User: The surface this nanobody is meant to cover is a patch of strands and adjoining loops on 3-isopropylmalate dehydratase from Priestia.

The target sequence is: MSGAISIISIIPYTYVERKIKRTQKVTIQHSKDMCLYTDNIQTENDCFHINSIFDISYKCVSKESGFLYLHTNQGMFAYTIHTDPAAFIAAYKDIKKKG

The starting nanobody is: QVQLQESGGGLVQAGGSLRLSCAASGTDISIYVMGWYRQAPGKQREWVAGIFTDGSTIYADFVKGRFTISRDNAKNTVFLQMNSLKPEDTAVYYCNRPKEGGDRERGPWGKGTQVTVSS

Predicted complex (target, then binder):
């Protein structure tokens, strides 16, 4: 029971689904979670081992949103976020220093 | 129609330098983080360097001061200055935007530019 696997930090990101419904374009926004664990970062569609991540960075786009970038050996991955990522990035950097 | 055209590759001796260019059309790269990638024969494509919209940069560990990424937004072009080249840098080099986290596939790659470093 005791957390052999525990979420160390979590940050929500937005995924935008674009559909055509009766010849109209419809936009649906989904909130998904990015979860930091001791040895990986997990999202709905991807799992990144900590050793495959070179850095995590953030660029503010507006007062309400920005992009969180994972710089990995498979390339850069961009996630739209609407919350302050400072705690998430700090937690990642703490893990990286010890590993 | 987004198109990315890499150029500037060639054959160079170890220790030499090359400057790669990536000209974009059909998209405005000034609003995107841009990256360089490379693929050696029989290996997976790997990330080399990235440049943010504010001009800040980040590099893969193996680069360690040998390469410099830059951009010219007025010319819609990204560059990679490669110095102190080693035979292990031999690969086809590509530029592209980051993969969006919710996307299932990245946009089309260009043809790349071949860099060959002889010992």
């Amino acid at each position: 029971m005791s957390g052999a696997i525990s979420i160390i930090s979590i940050i929500p990101y937005t995924y935008v689904e674009r559909k055509i419904k009766r010849t109209q374009k419809v936009t649906i926004q989904h909130s998904k979670d990015m979860c930091l664990y001791t040895d990986n970062i997990q999202t709905e569609n991807d799992c990144f081992h900590i050793n495959s991540i070179f850095d995590i960075s953030y660029k503010c786009v507006s007062k309400e949103s920005g992009f969180l970038y994972l710089h990995t050996n498979q390339g850069m991955f961009a996630y739209t976020i609407h919350t302050d990522p400072a705690a998430f990035i700090a937690a990642y950097k703490d893990i990286k220093k010890k590993g | 129609q987004v198109q990315l055209q890499e150029s500037g590759g060639g054959l160079v001796q170890a220790g030499g330098s090359l400057r790669l260019s990536c000209a974009a059309s059909g998209t405005d790269i000034s609003i995107y983080v841009m990256g360089w990638y490379r693929q050696a024969p029989g290996k997976q494509r790997e990330w080399v360097a990235g440049i943010f919209t504010d001009g800040s940069t980040i590099y893969a560990d193996f680069v360690k001061g040998r390469f410099t990424i830059s951009r010219d937004n007025a010319k819609n072009t990204v560059f990679l200055q490669m110095n102190s080249l080693k035979p292990e840098d031999t690969a086809v080099y590509y530029c592209n935007r980051p993969k969006e986290g919710g996307d299932r596939e990245r946009g089309p790659w260009g043809k790349g530019t071949q860099v060959t470093v002889s010992s």

What does that surface offer?

Advisor: The target's strands carry aromatics such as Y15, F54, Y69 and F77, alongside M76, H71 and the charged R18 and K59. Its loops include N45 and D46. All structures and outcomes here are computed, not measured. Numbering is sequential along each chain, not by an antibody scheme. Substitutions are always in the binder, and each mutant is built on and compared with the incumbent, the best design so far. The first incumbent is the starting nanobody, which has no reliable predicted pose.

User: True or false: D54I+P98I+G101R would cost the binder some predicted binding.

Advisor: True, predicted binding is lost. CDR2 gives up a charge, and CDR3 trades proline and glycine for bulkier residues. Neither design docks convincingly, so contacts cannot say which change matters.

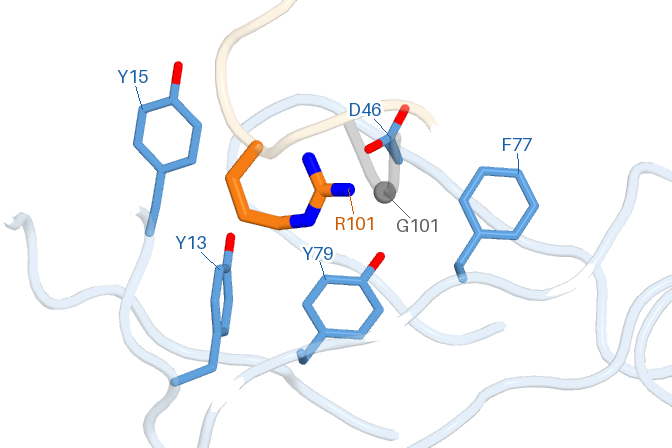
G101R near target Y15, D46 and F77, with the old binder overlaid on the new pose (old side chain gray, new orange, target blue). These views use one predicted model apiece and draw its polar contacts as dashes; the description keeps to bonds found in a majority of the models.

User: True or false: P98A+R106E changes predicted binding very little.

Advisor: True. CDR3 loses a proline ring and has a charge reversed, but the pose stays uncertain and the incumbent remains.

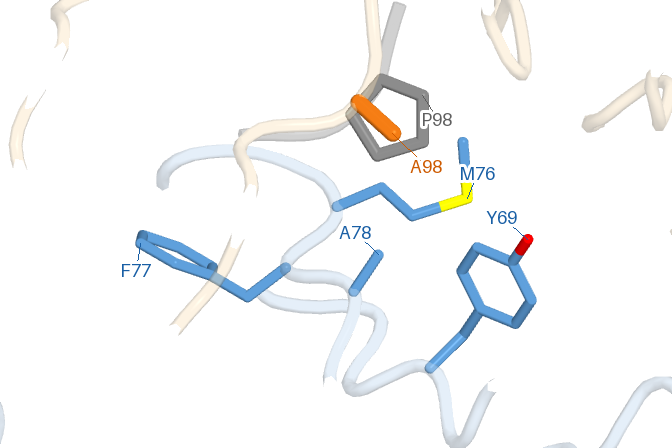
P98A beside target Y69, M76, F77 and A78.

User: Does F52L+I58V improve complementarity with the target?

Advisor: No, predicted binding worsens. Both CDR2 side chains shrink, with no dependable pose to show why that hurts.

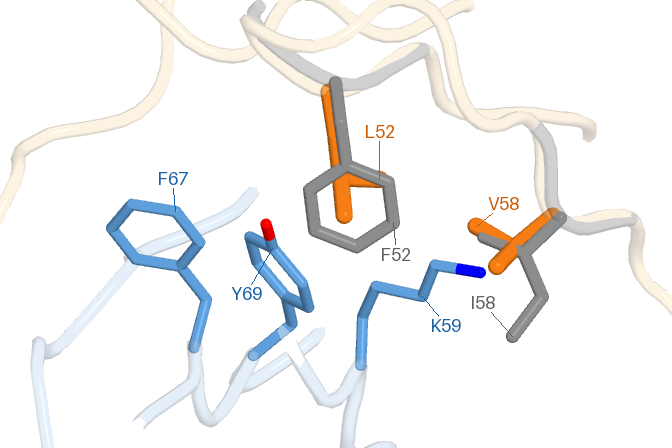
F52L+I58V near target K59, F67 and Y69, with the old binder overlaid on the new pose.

User: With G35K+R104Y, would you expect a stronger or weaker binder?

Advisor: Weaker, as modelled. CDR1 gains a long, charged side chain and CDR3 swaps arginine for an aromatic. Docking remains unresolved.

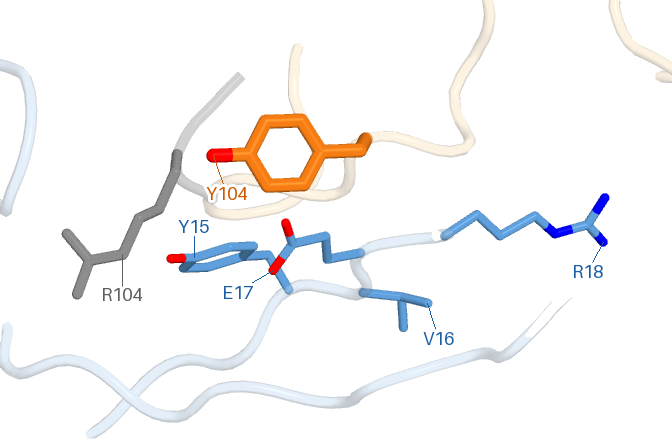
R104Y near target Y15, V16 and R18, with the old binder overlaid on the new pose.

User: Is G35L+K99A tolerated without loss of affinity?

Advisor: No, predicted affinity drops. Binder position 35 turns hydrophobic and CDR3 loses a lysine, again without trustworthy contacts to interpret.

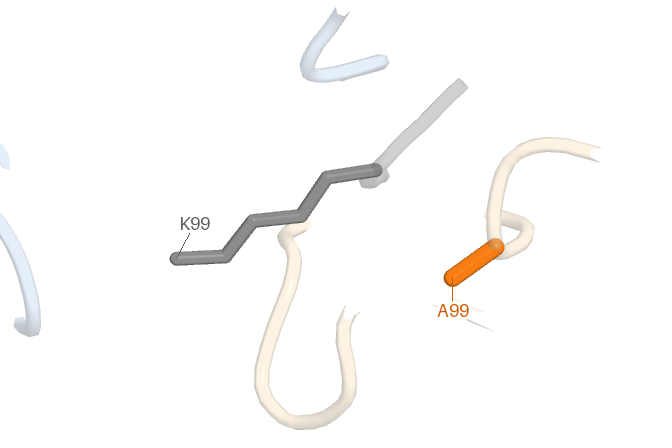
K99A, with the old binder overlaid on the new pose and no target residue close enough to draw.

User: True or false: T53H+D54R+G101N would cost some predicted binding.

Advisor: True. CDR2 gains bulk and has a charge reversed, while CDR3 loses a flexible glycine. The placement is too uncertain to separate these effects.

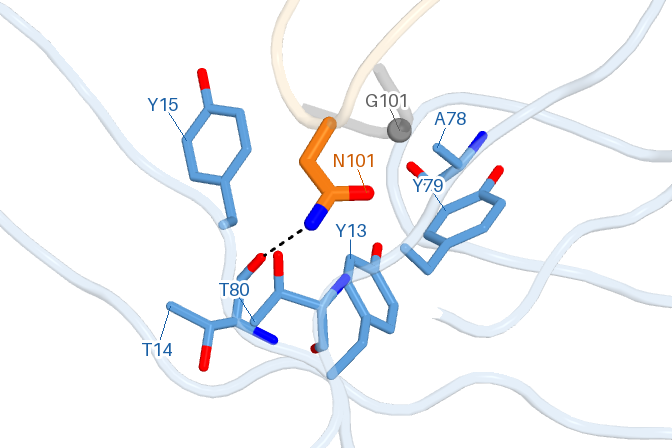
G101N beside target Y13, Y15, A78 and Y79.

User: True or false: G35W makes very little difference.

Advisor: False; predicted binding deteriorates. All three mutants that enlarge binder G35 fare worse, suggesting little room there, though only this one isolates the position and none docks reliably.

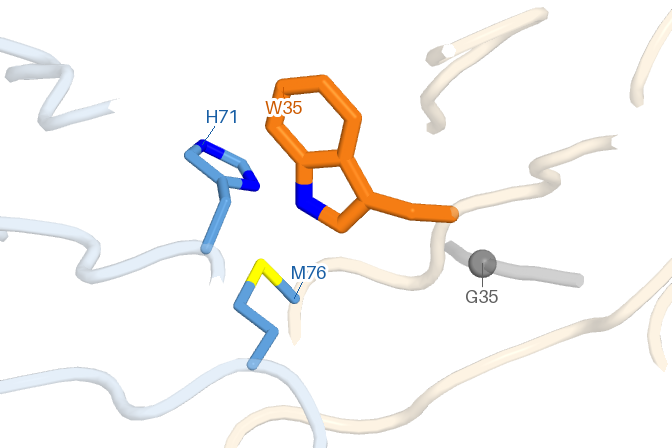
G35W near target H71 and M76.

User: Does R104P improve the fit?

Advisor: Yes, predicted binding improves, and this mutant becomes the incumbent. A credible pose appears, with binder P104 just grazing target Y15. So light a contact explains little; proline may instead stiffen CDR3 into a shape that suits the surface.

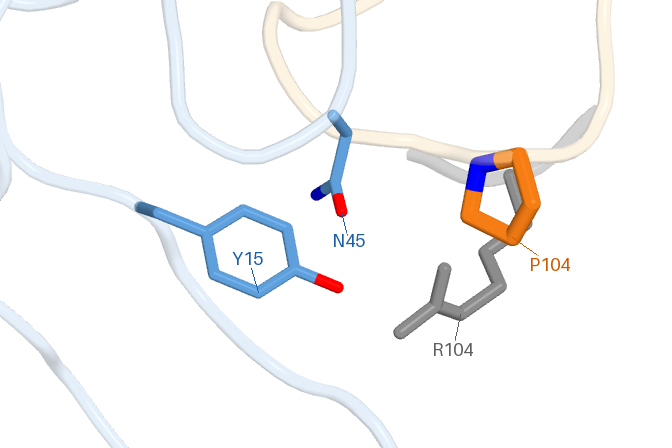
R104P beside target Y15 and N45.

User: Would N96Y+R106N make a stronger or weaker binder?

Advisor: Much weaker in the prediction, with no settled pose left. In the incumbent's CDR3, N96 brushes target M76, while R106 forms a salt bridge with target D46 and rests against F77. Asparagine cannot supply that charge and tyrosine may crowd M76, so either could be responsible.

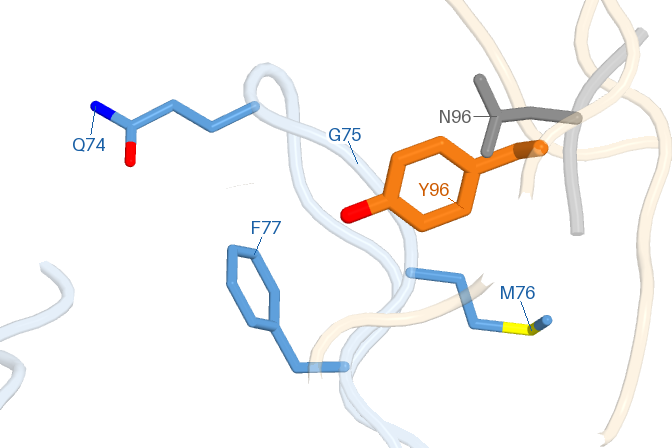
N96Y near target Q74, G75, M76 and F77.

User: Is F52Y tolerated without loss of affinity?

Advisor: No, modelled affinity falls. The CDR2 ring lies against target K59 and Y69 either way, and tyrosine adds a hydrogen bond to target S57. The contacts do not explain the loss.

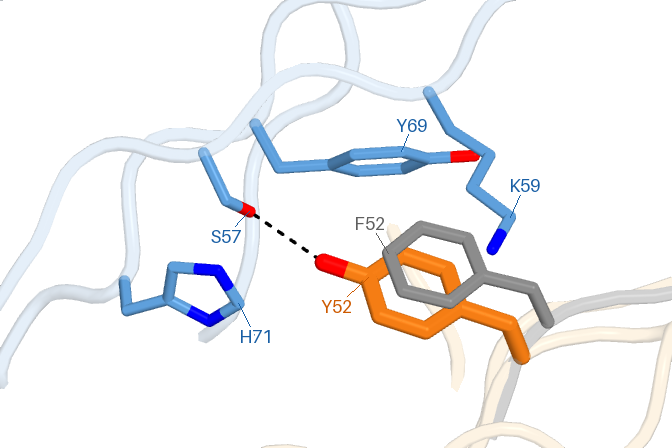
F52Y among target S57, K59, Y69 and H71.

User: True or false: V33A+F52Y would cost some predicted binding.

Advisor: False; it gains predicted binding and becomes the incumbent. In CDR1, A33 keeps valine's contacts with target Y69 and M76. Binder Y52 still lies on target K59 and Y69, but now hydrogen-bonds to both S57 and H71 and also packs against H71. Binder E100 and D103 reach target Y15, while binder P98 leaves Y69. Since F52Y alone does worse, the smaller alanine may let the tyrosine settle, though V33A is not tested alone.

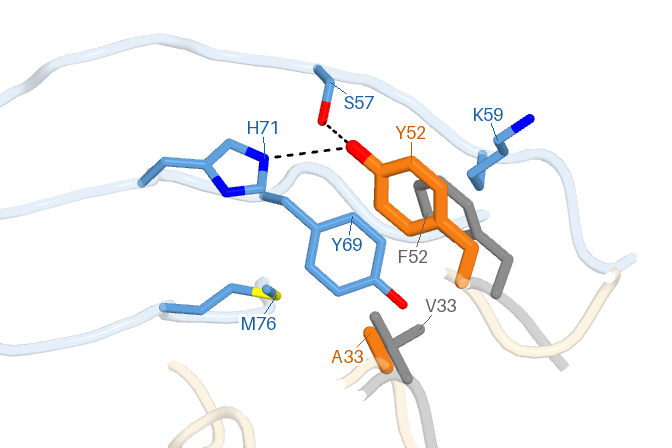
V33A+F52Y with target S57, K59, Y69, H71 and M76.

User: True or false: D54H+P98E+G101Y changes little.

Advisor: False; predicted binding deteriorates sharply and the pose becomes unreliable. In the incumbent, D54 forms a salt bridge with target K59, P98 sits against target M76, and G101 bonds backbone to backbone with target A78. Losing the acid or placing a charge beside methionine could each be costly, but no substitution is isolated.

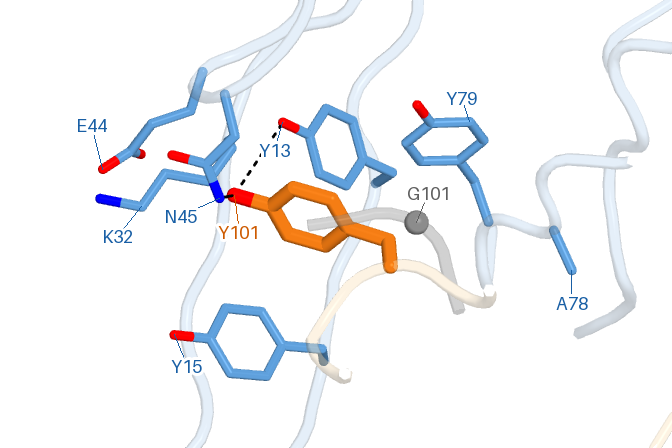
G101Y near target Y13, Y15, N45, A78 and Y79.

User: Does I31L+A33M+Y52F improve complementarity?

Advisor: No, predicted binding worsens. Binder position 31 makes no lasting contact either way. M33 adds target H71 to alanine's contacts, and framework Y37 gains packing on target M76 and hydrogen bonds to the backbone of T72 and G75. However, F52 loses both of tyrosine's hydrogen bonds and its packing on H71. This fits the idea that a small residue 33 and Y52 work together.

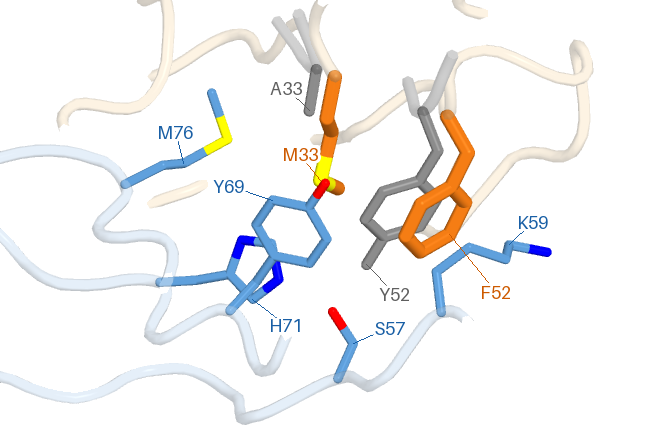
A33M+Y52F with target S57, K59, Y69, H71 and M76.

User: Stronger or weaker with K99G+G102Y+D103S?

Advisor: Far weaker, by prediction. Binder K99 packs against target F77 and pairs its backbone with M76 and A78, whereas glycine only skims A78. Binder Y102 lies on target Y15 and V16 but forfeits glycine's backbone bond to N45. Binder positions 100 and 103 leave target Y15, and W109 leaves target Q74. The lost backbone pairing is a plausible cause, though not a proven one.

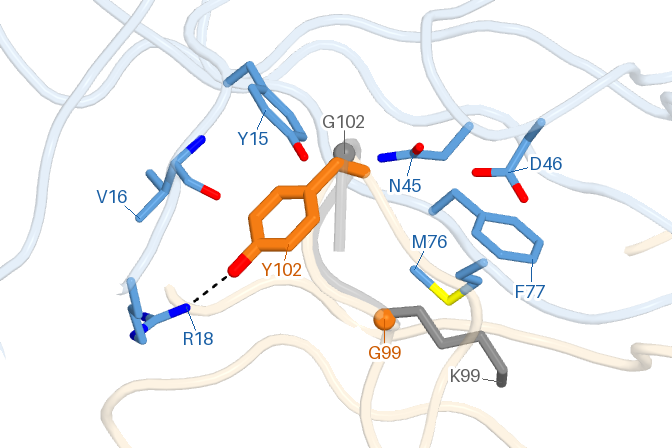
K99G+G102Y near target Y15, V16, N45, M76 and F77.

User: Is T53I+P98A+D103S tolerated without loss of affinity?

Advisor: Yes, predicted affinity even improves, making this the incumbent. Binder I53 lightly touches target F67 and Y69, where threonine made no steady contact. A98 and S103 keep their predecessors' packing on target M76 and Y15, respectively. Binder Y37 gains packing on M76 and a hydrogen bond to the target's G75 backbone, and binder N96 bonds to the M76 backbone, although W109 loses target Q74. Removing proline may let CDR3 lie closer along the strand, but the three substitutions share the credit.

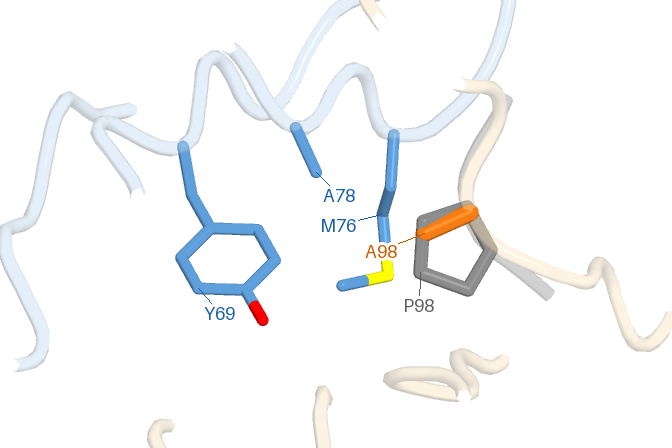
P98A beside target Y69, M76 and A78.

User: True or false: G101Y would cost some predicted binding.

Advisor: False; predicted binding stays about level, and the incumbent stands. The tyrosine keeps glycine's backbone bond to target A78, packs against Y13, Y15 and Y79, and hydrogen-bonds to E44 and N45. Binder A33 and W109 pick up target M76 and Q74, respectively, but the recent Y37 and N96 contacts vanish, perhaps cancelling the gains. This hints that D54H or P98E drives the collapse of D54H+P98E+G101Y, although the background differs.

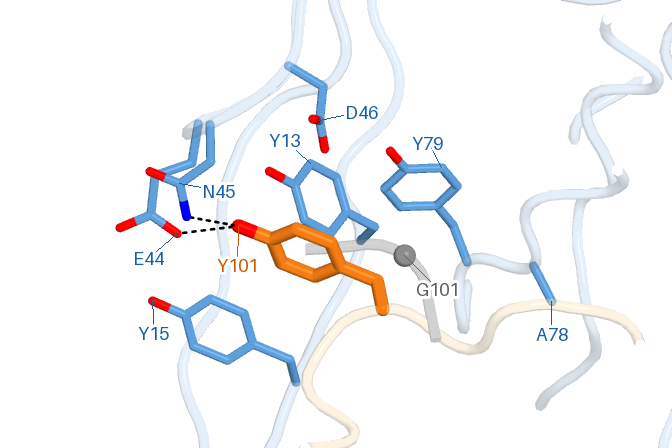
G101Y among target Y13, Y15, E44, N45, A78 and Y79.

User: Which design comes out best overall?

Advisor: The one carrying V33A+F52Y+T53I+P98A+D103S+R104P. It is predicted to bind far better than the start, with a confidently modelled interface.

Its sequence is: QVQLQESGGGLVQAGGSLRLSCAASGTDISIYAMGWYRQAPGKQREWVAGIYIDGSTIYADFVKGRFTISRDNAKNTVFLQMNSLKPEDTAVYYCNRAKEGGSPERGPWGKGTQVTVSS

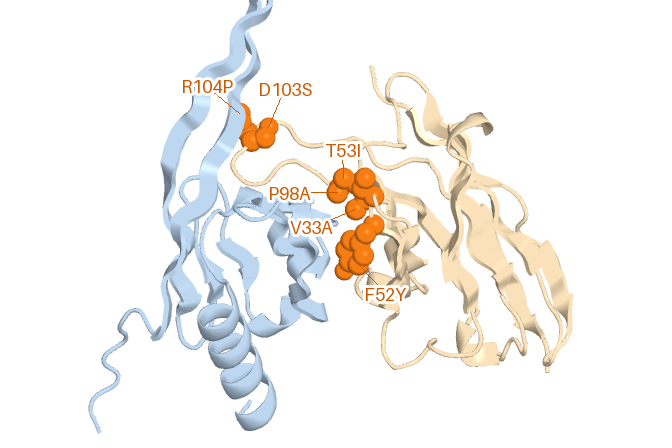
The final complex, with the target pale blue, the binder pale orange and side chains that differ from the start as orange spheres.

User: What does this target want from a binder?

Advisor: The predictions favor a CDR3 running along the target's M76 to A78 strand, held by backbone bonds from binder K99 and G101. Binder N96 and Y37 add hydrogen bonds to the target backbone, and a small A98 rests on M76. Proline is favored at binder position 104, probably for loop shape.

Nearby, they favor tyrosine at binder position 52, bonding to target S57 and H71, when paired with alanine at 33 against target Y69. Framework E46 and W47 cover target F54. Complementary charges complete the modelled interface: binder D54 with target K59, binder E100 with target R18, and binder R106 with target D46.

They disfavor bulk at binder position 35, Y52 alongside V33, and combinations that remove D54, K99 or R106 from a docked design, though those residues are never changed alone. Extra contacts, as with G101Y, need not mean better predicted binding.